# Antibody substitutions at an interface with human Cadherin-15

Target, a cadherin domain of human Cadherin-15: VLAPPPPGSLCSEPHQGPGLLLGATDEDLPPHGAPFHFQLSPRLPELGRNWSLSQVNVSHARLRPRHQVPEGLHRLSLLLRDSGQPPQQREQPLNVTVCRCGKDGVCLP

Starting antibody Fv, numbered sequentially along VH and along VL: VH: QVQLVQSGAEVKKPGASVKVSCKASGYTAISSIIHWVRQAPGQGLEWMGYIDLADGKTKYNEKFKGKATMTSDTSASTAYMELSSLRSDDTAVYYCARQENYYNPLDYWGQGTTVTVSS VL: DIVMTQSPSTLSASVGDRVTITCKASQSIEIDLAWYQQKPGKAPKLLISDASFLESGVPSRFSGSGSGTEFTLTISSLQPDDFATYFCQQYYDYPWTFGQGTKLEIK

Structure prediction before any mutation:
């Protein structure tokens, strides 16, 4: 079960800045639900043209653009799957703000 | 870390079959897409197809339809590839390799399984 | 099928040299190109994804560039560990295809 992601932003240029760290938590007690698997929604396969999602640990993944993407709000959709018995999965909307960044990977005003 | 461990080397006679296994472990193994790639001796790399461990969906390179059969055991995070009606030109190293998500390349590779077909 | 053509097929160089390997696709593959390093008897290792994204743990002397049909892998200062065979691979359309490889040898 995905916790609501914190407000976050991404740099418009690919490979600039750290990307956006996404987390999932299980409302049940450990070890239930983890590890979680994060996917760009299979229902919207075109998302993979612009976005890359890579797992970081059992409960986190990192989102980054593959190409330069326009500044502003982008509405993405994720598929989140847990490791329960049976496994559960959920389509989760994700809104991302894209900004232009300076050399330090921080959004410019 | 993701790790792919393949079954050991095989020596077979022409006409036989062989089944190679590829076990994925690590925190992302449960939804990995496993690709199979072969490399004949002294040759380059040739893509054979994939199986998605999450749902068993497959896609084959047309060249290997009828030769290769890909299956999986999702609960064991294991992909299998069976080669049938072996001939000497099936001699190669067969790798499994992982694709994490759409539009990703192959980020983790198994150690390879050498299949030798000789009379 | 998308044909991937690497040049050169063999490259001789010395430690410290800057080398460049080129990969051409028979049609546009946008940025869906990976570079792999393979040493004898070992599985390939992913170096670069999306034409230019350096994978974690890969030394910064490796870099990639290009889009569309023409791509390059550059090693800015060769180290002894870099002598290997390098493959490009497109993942734009099925069947996925690899370049024929470039063997980088010590001069």
């Amino acid at each position: 079960v995905l916790a609501p992601p914190p407000p976050g932003s991404l740099c418009s240029e690919p490979h600039q800045g750290p990307g956006l760290l996404l987390g999932a938590t299980d409302e049940d007690l450990p070890p239930h639900g983890a590890p979680f698997h994060f996917q760009l929604s299979p229902r919207l396969p075109e998302l993979g043209r612009n976005w890359s999602l890579s797992q970081v640990n059992v409960s986190h993944a990192r989102l980054r653009p593959r190409h330069q993407v326009p500044e502003g709000l982008h509405r993405l959709s994720l598929l989140l799957r847990d490791s329960g018995q049976p496994p559960q999965q959920r389509e989760q909307p994700l809104n991302v703000t894209v900004c232009r960044c300076g050399k330090d990977g921080v959004c410019l005003p | 870390q993701v790790q792919l461990v393949q079954s050991g080397a095989e020596v077979k006679k022409p006409g036989a079959s062989v089944k190679v296994s590829c076990k994925a472990s690590g925190y992302t193994a449960i939804s990995s897409i496993i690709h199979w790639v072969r490399q004949a001796p002294g040759q380059g790399l040739e893509w054979m197809g994939y199986i998605d461990l999450a749902d068993g969906k497959t896609k084959y390179n047309e060249k290997f339809k009828g030769k290769a059969t890909m299956t999986s055991d999702t609960s064991a995070s294991t992909a299998y590839m069976e080669l049938s009606s072996l001939r000497s030109d099936d001699t190669a190293v067969y790798y499994c390799a992982r694709q994490e998500n759409y539009y990703n390349p192959l980020d983790y590779w198994g150690q390879g399984t050498t299949v030798t077909v000789s009379s | 099928d998308i044909v991937m053509t690497q040049s050169p097929s063999t490259l001789s160089a010395s430690v410290g040299d800057r080398v460049t390997i080129t990969c051409k696709a028979s049609q546009s593959i946008e940025i869906d190109l990976a570079w792999y390093q393979q040493k004898p008897g070992k599985a390939p290792k992913l170096l670069i994804s999306d034409a230019s994204f350096l994978e974690s743990g890969v030394p910064s002397r490796f870099s990639g560039s290009g889009s569309g049909t023409e791509f390059t892998l550059t090693i800015s200062s060769l180290q002894p560990d870099d002598f290997a065979t390098y493959f490009c691979q497109q993942y734009y359309d099925y069947p996925w295809t690899f370049g024929q490889g470039t063997k980088l040898e010590i001069k």

All structures and binding outcomes here are computed predictions, not measurements.

Design 1. Do VH Y103L, VL I31E and VL Y91E together improve or worsen binding? Prediction: they worsen it, so the starting Fv remains the working design. Originally, VH Y103 lies against target G48 and R49 and hydrogen-bonds to R49, while VL I31 rests on target R66 and H67. VL Y91 only grazes R66. The variant cannot be placed reliably, so lost packing is a possible cause, but no single substitution can be blamed.

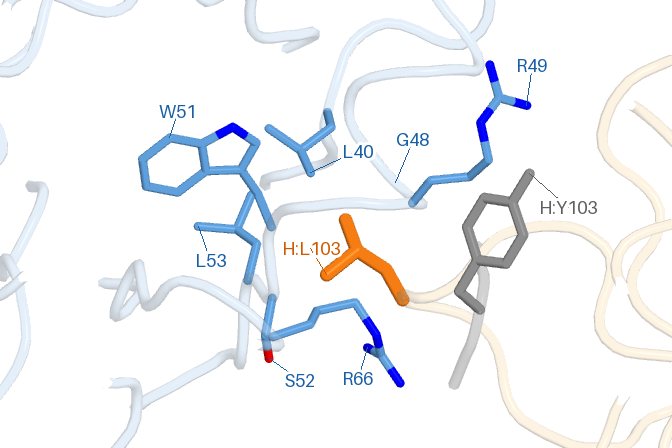
VH Y103L near target G48 and R49, with the old side chain gray, the new one orange and target residues blue. Here and below, any dashes link polar atoms that lie close in one sampled model; the text goes by what most predictions agree on, which may be fewer bonds.

Design 2. Should VH N101V be adopted or avoided? Prediction: avoided, since binding drops. The CDR-H3 asparagine sits against target Q39, whereas valine yields no dependable model of the complex. Valine's side chain cannot form hydrogen bonds, which suggests that this site needs a polar group.

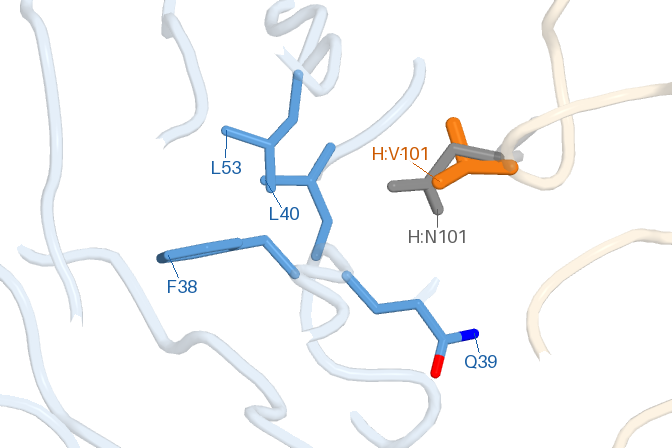
VH N101V, laid onto the earlier design's pose, beside target F38, Q39, L40 and L53.

Design 3. What is the binding outcome of VL E30R? Prediction: an improvement, and this becomes the working design. The CDR-L1 glutamate forms a salt bridge with target R49. Arginine gives that up and hydrogen-bonds to target H67, while VL Y92 gains a backbone hydrogen bond with target R49. These new bonds apparently outweigh the lost charge pair.

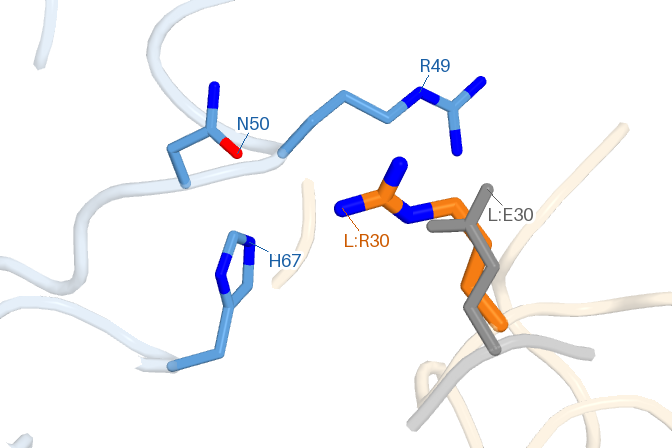
VL E30R with target R49, N50 and H67.

Design 4. Would you expect VH I30V, VH N101S and VH Y103N together to improve, impair or maintain binding? Prediction: they likely impair it severely, and are dropped. In the working design, VH N101 hydrogen-bonds to the backbone of target F38 and L53, VH Y103 covers target G48 and R49, and VH I30 makes little contact. The variant has no trustworthy placement. Shortening both CDR-H3 side chains may remove important support, though their effects are not separated.

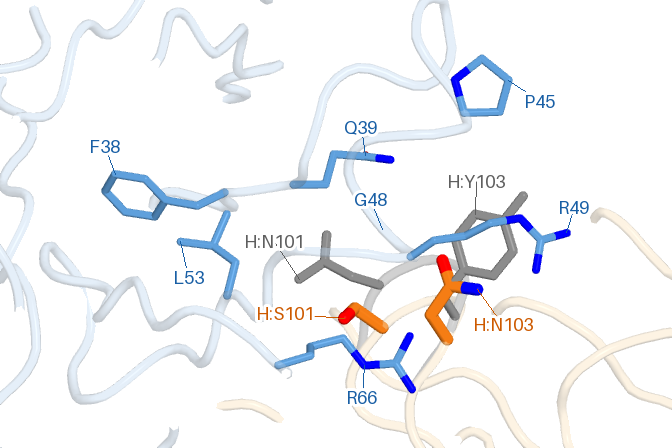
VH Y103N and VH N101S among target F38, Q39, G48, R49 and L53.

Design 5. Does VH A54D improve or worsen binding? Prediction: neither; it looks neutral, and alanine stays. In CDR-H2, alanine scarcely reaches target R81, while aspartate forms a salt bridge with it. VL D50 and VL F53 also gain contacts with target R64, but VL R30 comes near the like-charged target R66. Repulsion or the cost of desolvating aspartate may offset the gains.

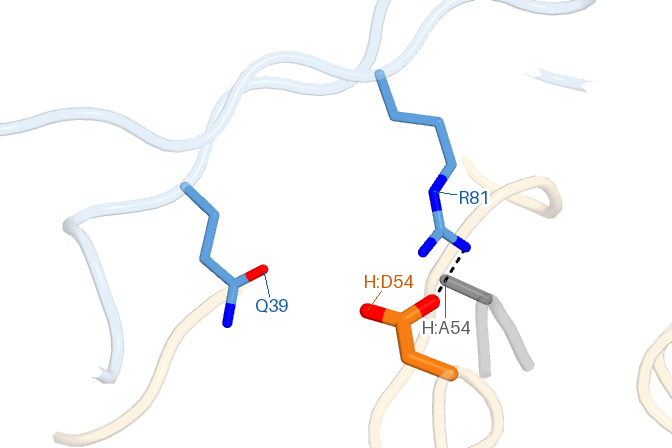
VH A54D beside target Q39 and R81.

Design 6. Should the pair VH T28E and VH N104L be adopted or avoided? Prediction: avoided, as binding falls. VH T28 rests against target Q55, which glutamate hardly touches. At VH 104, asparagine brushes target L53, and leucine merely brushes S52 and L53. Although VH Y103 gains a hydrogen bond to the backbone of target P45, the lost packing may matter more. Either substitution could be responsible.

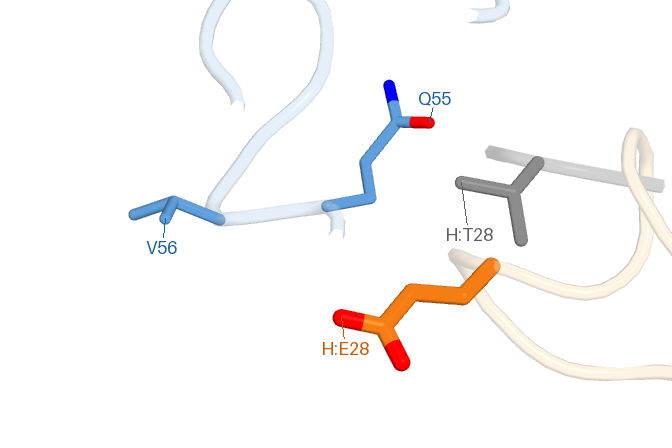
VH T28E next to target Q55 and V56.

Design 7. What is the binding outcome of VH N101Q with VL F53Y? Prediction: an improvement, and both enter the working design. Asparagine at VH 101 hydrogen-bonds to the backbone of target F38 and L53. Glutamine, one methylene longer, bonds to the backbone of F38 and L40 and leans on L53. Either ring at VL 53 lies against target H15, so the contacts point toward glutamine's reach, although this pair alone cannot establish that.

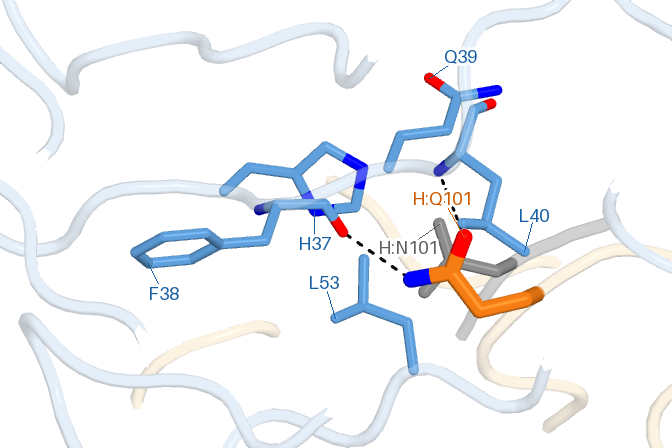
VH N101Q with target F38, Q39, L40 and L53.

Design 8. Would you expect VH Q101N, VH N104R and VL Y53E together to improve, impair or maintain binding? Prediction: they likely impair it greatly, and none is kept. Beforehand, VH Q101 bonds to the backbone of target F38 and L40, VH N104 skims target L53, and VL Y53 meets target H15. No reliable complex emerges afterward. The shorter amide, the bulky arginine and the missing ring could each contribute.

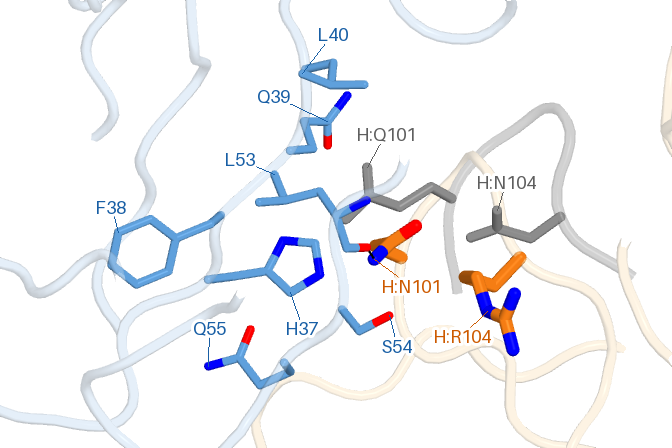
VH Q101N and VH N104R near target F38, L40, L53 and S54.

Design 9. Does VL Y53F improve or worsen binding? Prediction: neither, so the working design is unchanged. Tyrosine contacts target H15, and phenylalanine contacts both H15 and R64, so the hydroxyl seems dispensable. Because this reverses half of design 7 at no clear cost, that earlier gain most likely belongs to VH N101Q.

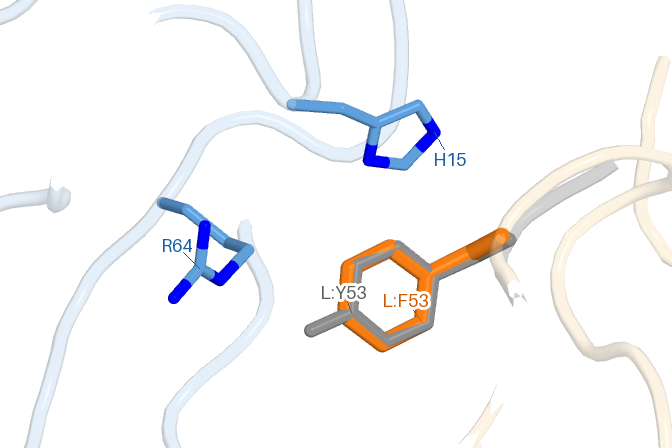
VL Y53F beside target H15 and R64.

Design 10. Should VL R30L be adopted or avoided? Prediction: avoided, because binding weakens. Arginine hydrogen-bonds to target H67 and the backbone of target R49, despite lying near R49's positive charge. Leucine makes no lasting contact. A long hydrogen-bond donor appears to suit this spot better than either a hydrophobic or an acidic side chain.

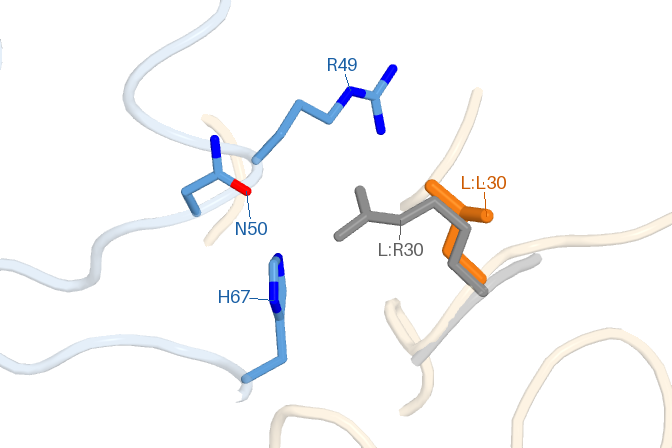
VL R30L with target R49, N50 and H67.

Design 11. What is the binding outcome of VH N104Q? Prediction: an improvement, which is carried forward. Asparagine only grazes target L53, whereas glutamine hydrogen-bonds to its backbone. The extra length plausibly brings the amide within range. The gain comes even though this model loses the VL R30 bond to target H67 and the VL D32 salt bridge with target R49.

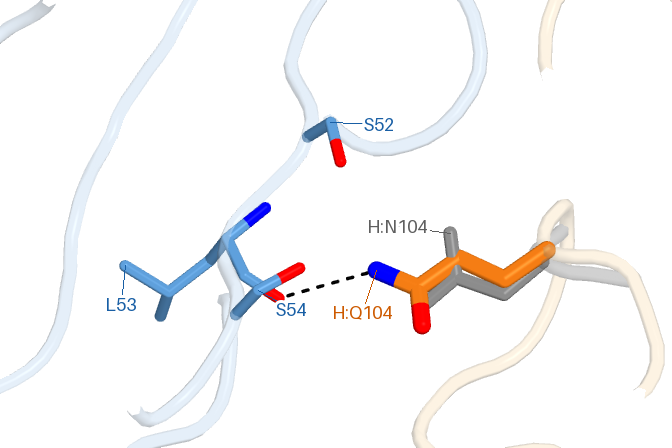
VH N104Q alongside target S52, L53 and S54.

Design 12. Would you expect VH S31F, VL S49R and VL Y53F together to improve, impair or maintain binding? Prediction: they likely improve it, and all join the working design. Serine at VH 31 hardly meets target H37, while phenylalanine packs against H37 and R81. VL F53 adds target P14 to tyrosine's contacts with H15 and R64. Framework position VL 49 touches the target only lightly with either residue. Broader aromatic packing is a reasonable explanation, but the individual contributions are unresolved.

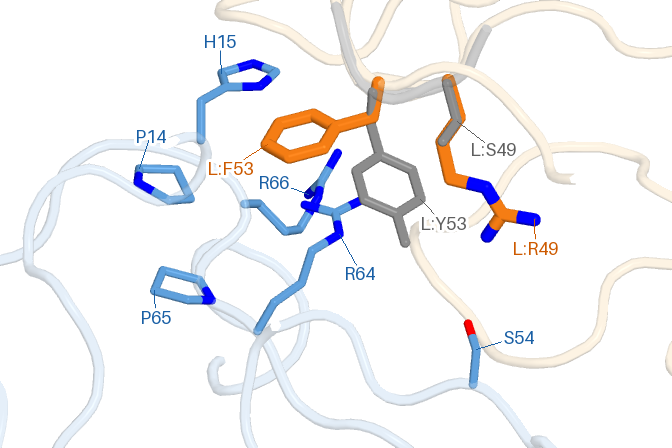
VL Y53F and VL S49R near target P14, H15, S54 and R64.

Design 13. Does VL D93S improve or worsen binding? Prediction: neither; it looks neutral, and aspartate is retained. Neither side chain at this CDR-L3 position makes sustained contact with the target, which probably explains why removing the charge matters little.

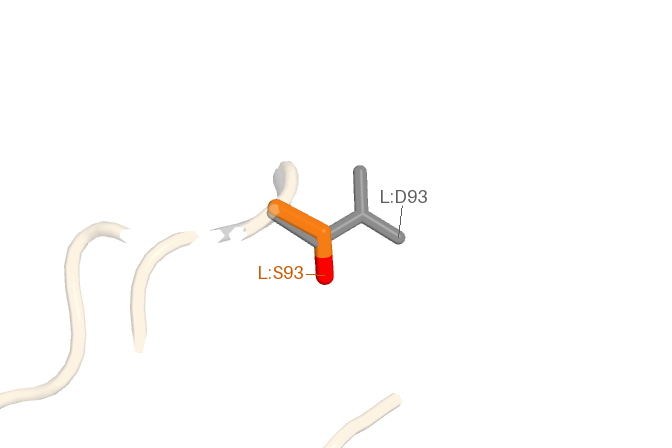
VL D93S, with no target residue close enough to be drawn.

Design 14. Should VH Q101N be adopted or avoided? Prediction: avoided, since binding declines. Glutamine hydrogen-bonds to the backbone of target F38, L40 and L53. Asparagine keeps the L53 bond and the packing against target Q39 but loses F38 and L40. Gains elsewhere, from VH Y27 to target V56 and from VL D32 and VL Y92 to target R49, do not compensate. Reach again appears to matter.

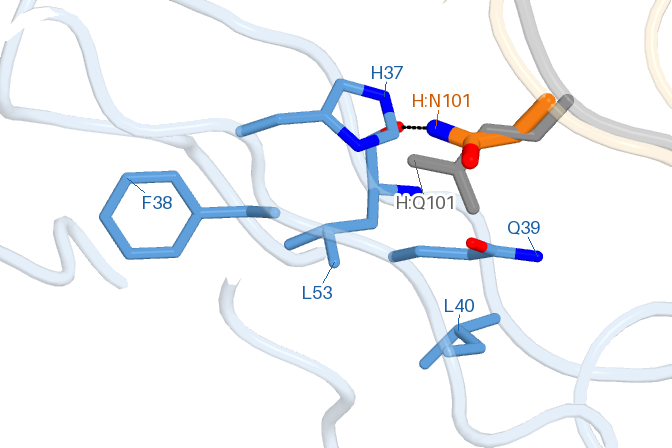
VH Q101N among target F38, Q39, L40 and L53.

Design 15. What is the binding outcome of VH Y27L with VL Y91R? Prediction: a large reduction, so the working design stands. VH Y27 spreads across target P35, Q55, N57 and V58, while leucine retains only N57 and V58. At VL 91, arginine replaces a glancing contact with a positive charge near target R66. VH Y103 also trades packing on target R49 for L40, and contacts with target H37 and R64 are lost. Reduced packing and repulsion may both contribute.

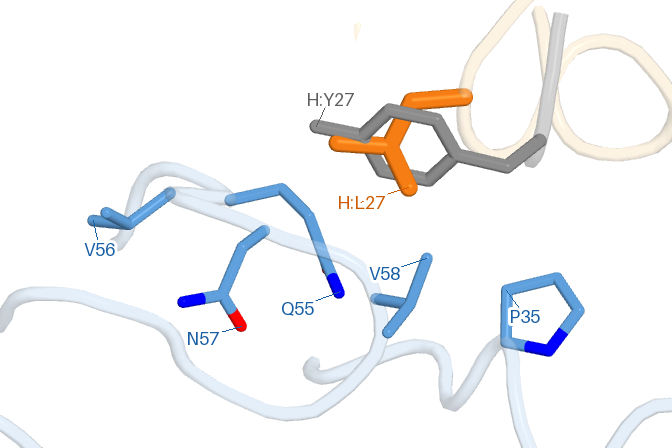
VH Y27L with target P35, Q55, N57 and V58.

Design 16. Would you expect VL F53K to improve, impair or maintain binding? Prediction: it likely impairs it, and phenylalanine stays. The ring nestles against target P14, H15 and R64, whereas lysine finds no stable partner, perhaps repelled by R64. VL D50 loses its salt bridge with target R64 and VH Q101 its bond to target L53, although contacts with target R49 increase.

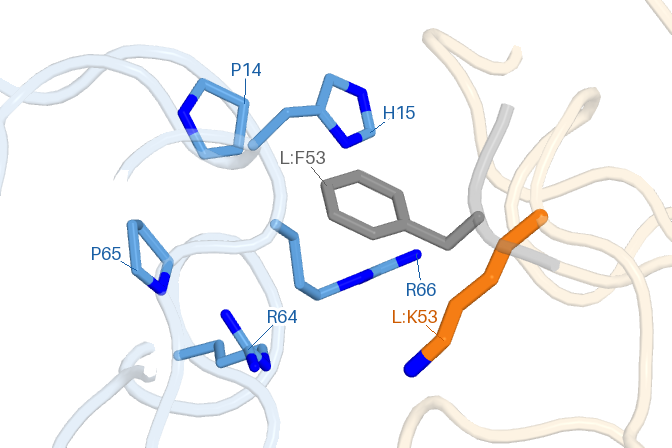
VL F53K near target P14, H15 and R64.

Design 12 is the best overall, with a confidently modelled interface and predicted binding far better than that of the starting Fv. It carries VH S31F, VH N101Q, VH N104Q, VL E30R and VL S49R.

Its sequence: VH: QVQLVQSGAEVKKPGASVKVSCKASGYTAIFSIIHWVRQAPGQGLEWMGYIDLADGKTKYNEKFKGKATMTSDTSASTAYMELSSLRSDDTAVYYCARQEQYYQPLDYWGQGTTVTVSS VL: DIVMTQSPSTLSASVGDRVTITCKASQSIRIDLAWYQQKPGKAPKLLIRDASFLESGVPSRFSGSGSGTEFTLTISSLQPDDFATYFCQQYYDYPWTFGQGTKLEIK

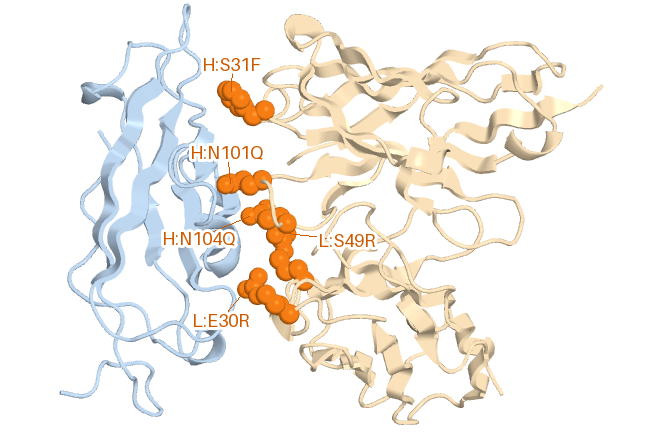
The whole final complex, with the target pale blue, the binder pale orange and side chains that differ from the start as orange spheres.

Against this target, the predictions favor long amides in CDR-H3 that reach the backbone: VH Q101 for target F38, L40 and L53, and VH Q104 for target L53. They also favor an aromatic ring at VL 53 against target H15. VH Y27, VH F31 and VH Y103 supply further aromatic packing, though these are only tested alongside other substitutions.

Near the target's arginines, the preferred charge depends on position. VL D32 and VL D50, never varied, pair with target R66, and VL D50 also with target R64. Yet VL 30 does best with arginine, apparently for its hydrogen bonds. The predictions argue against shorter side chains at VH 101, leucine at VL 30, lysine at VL 53 and combinations that strip away the interface's aromatic rings.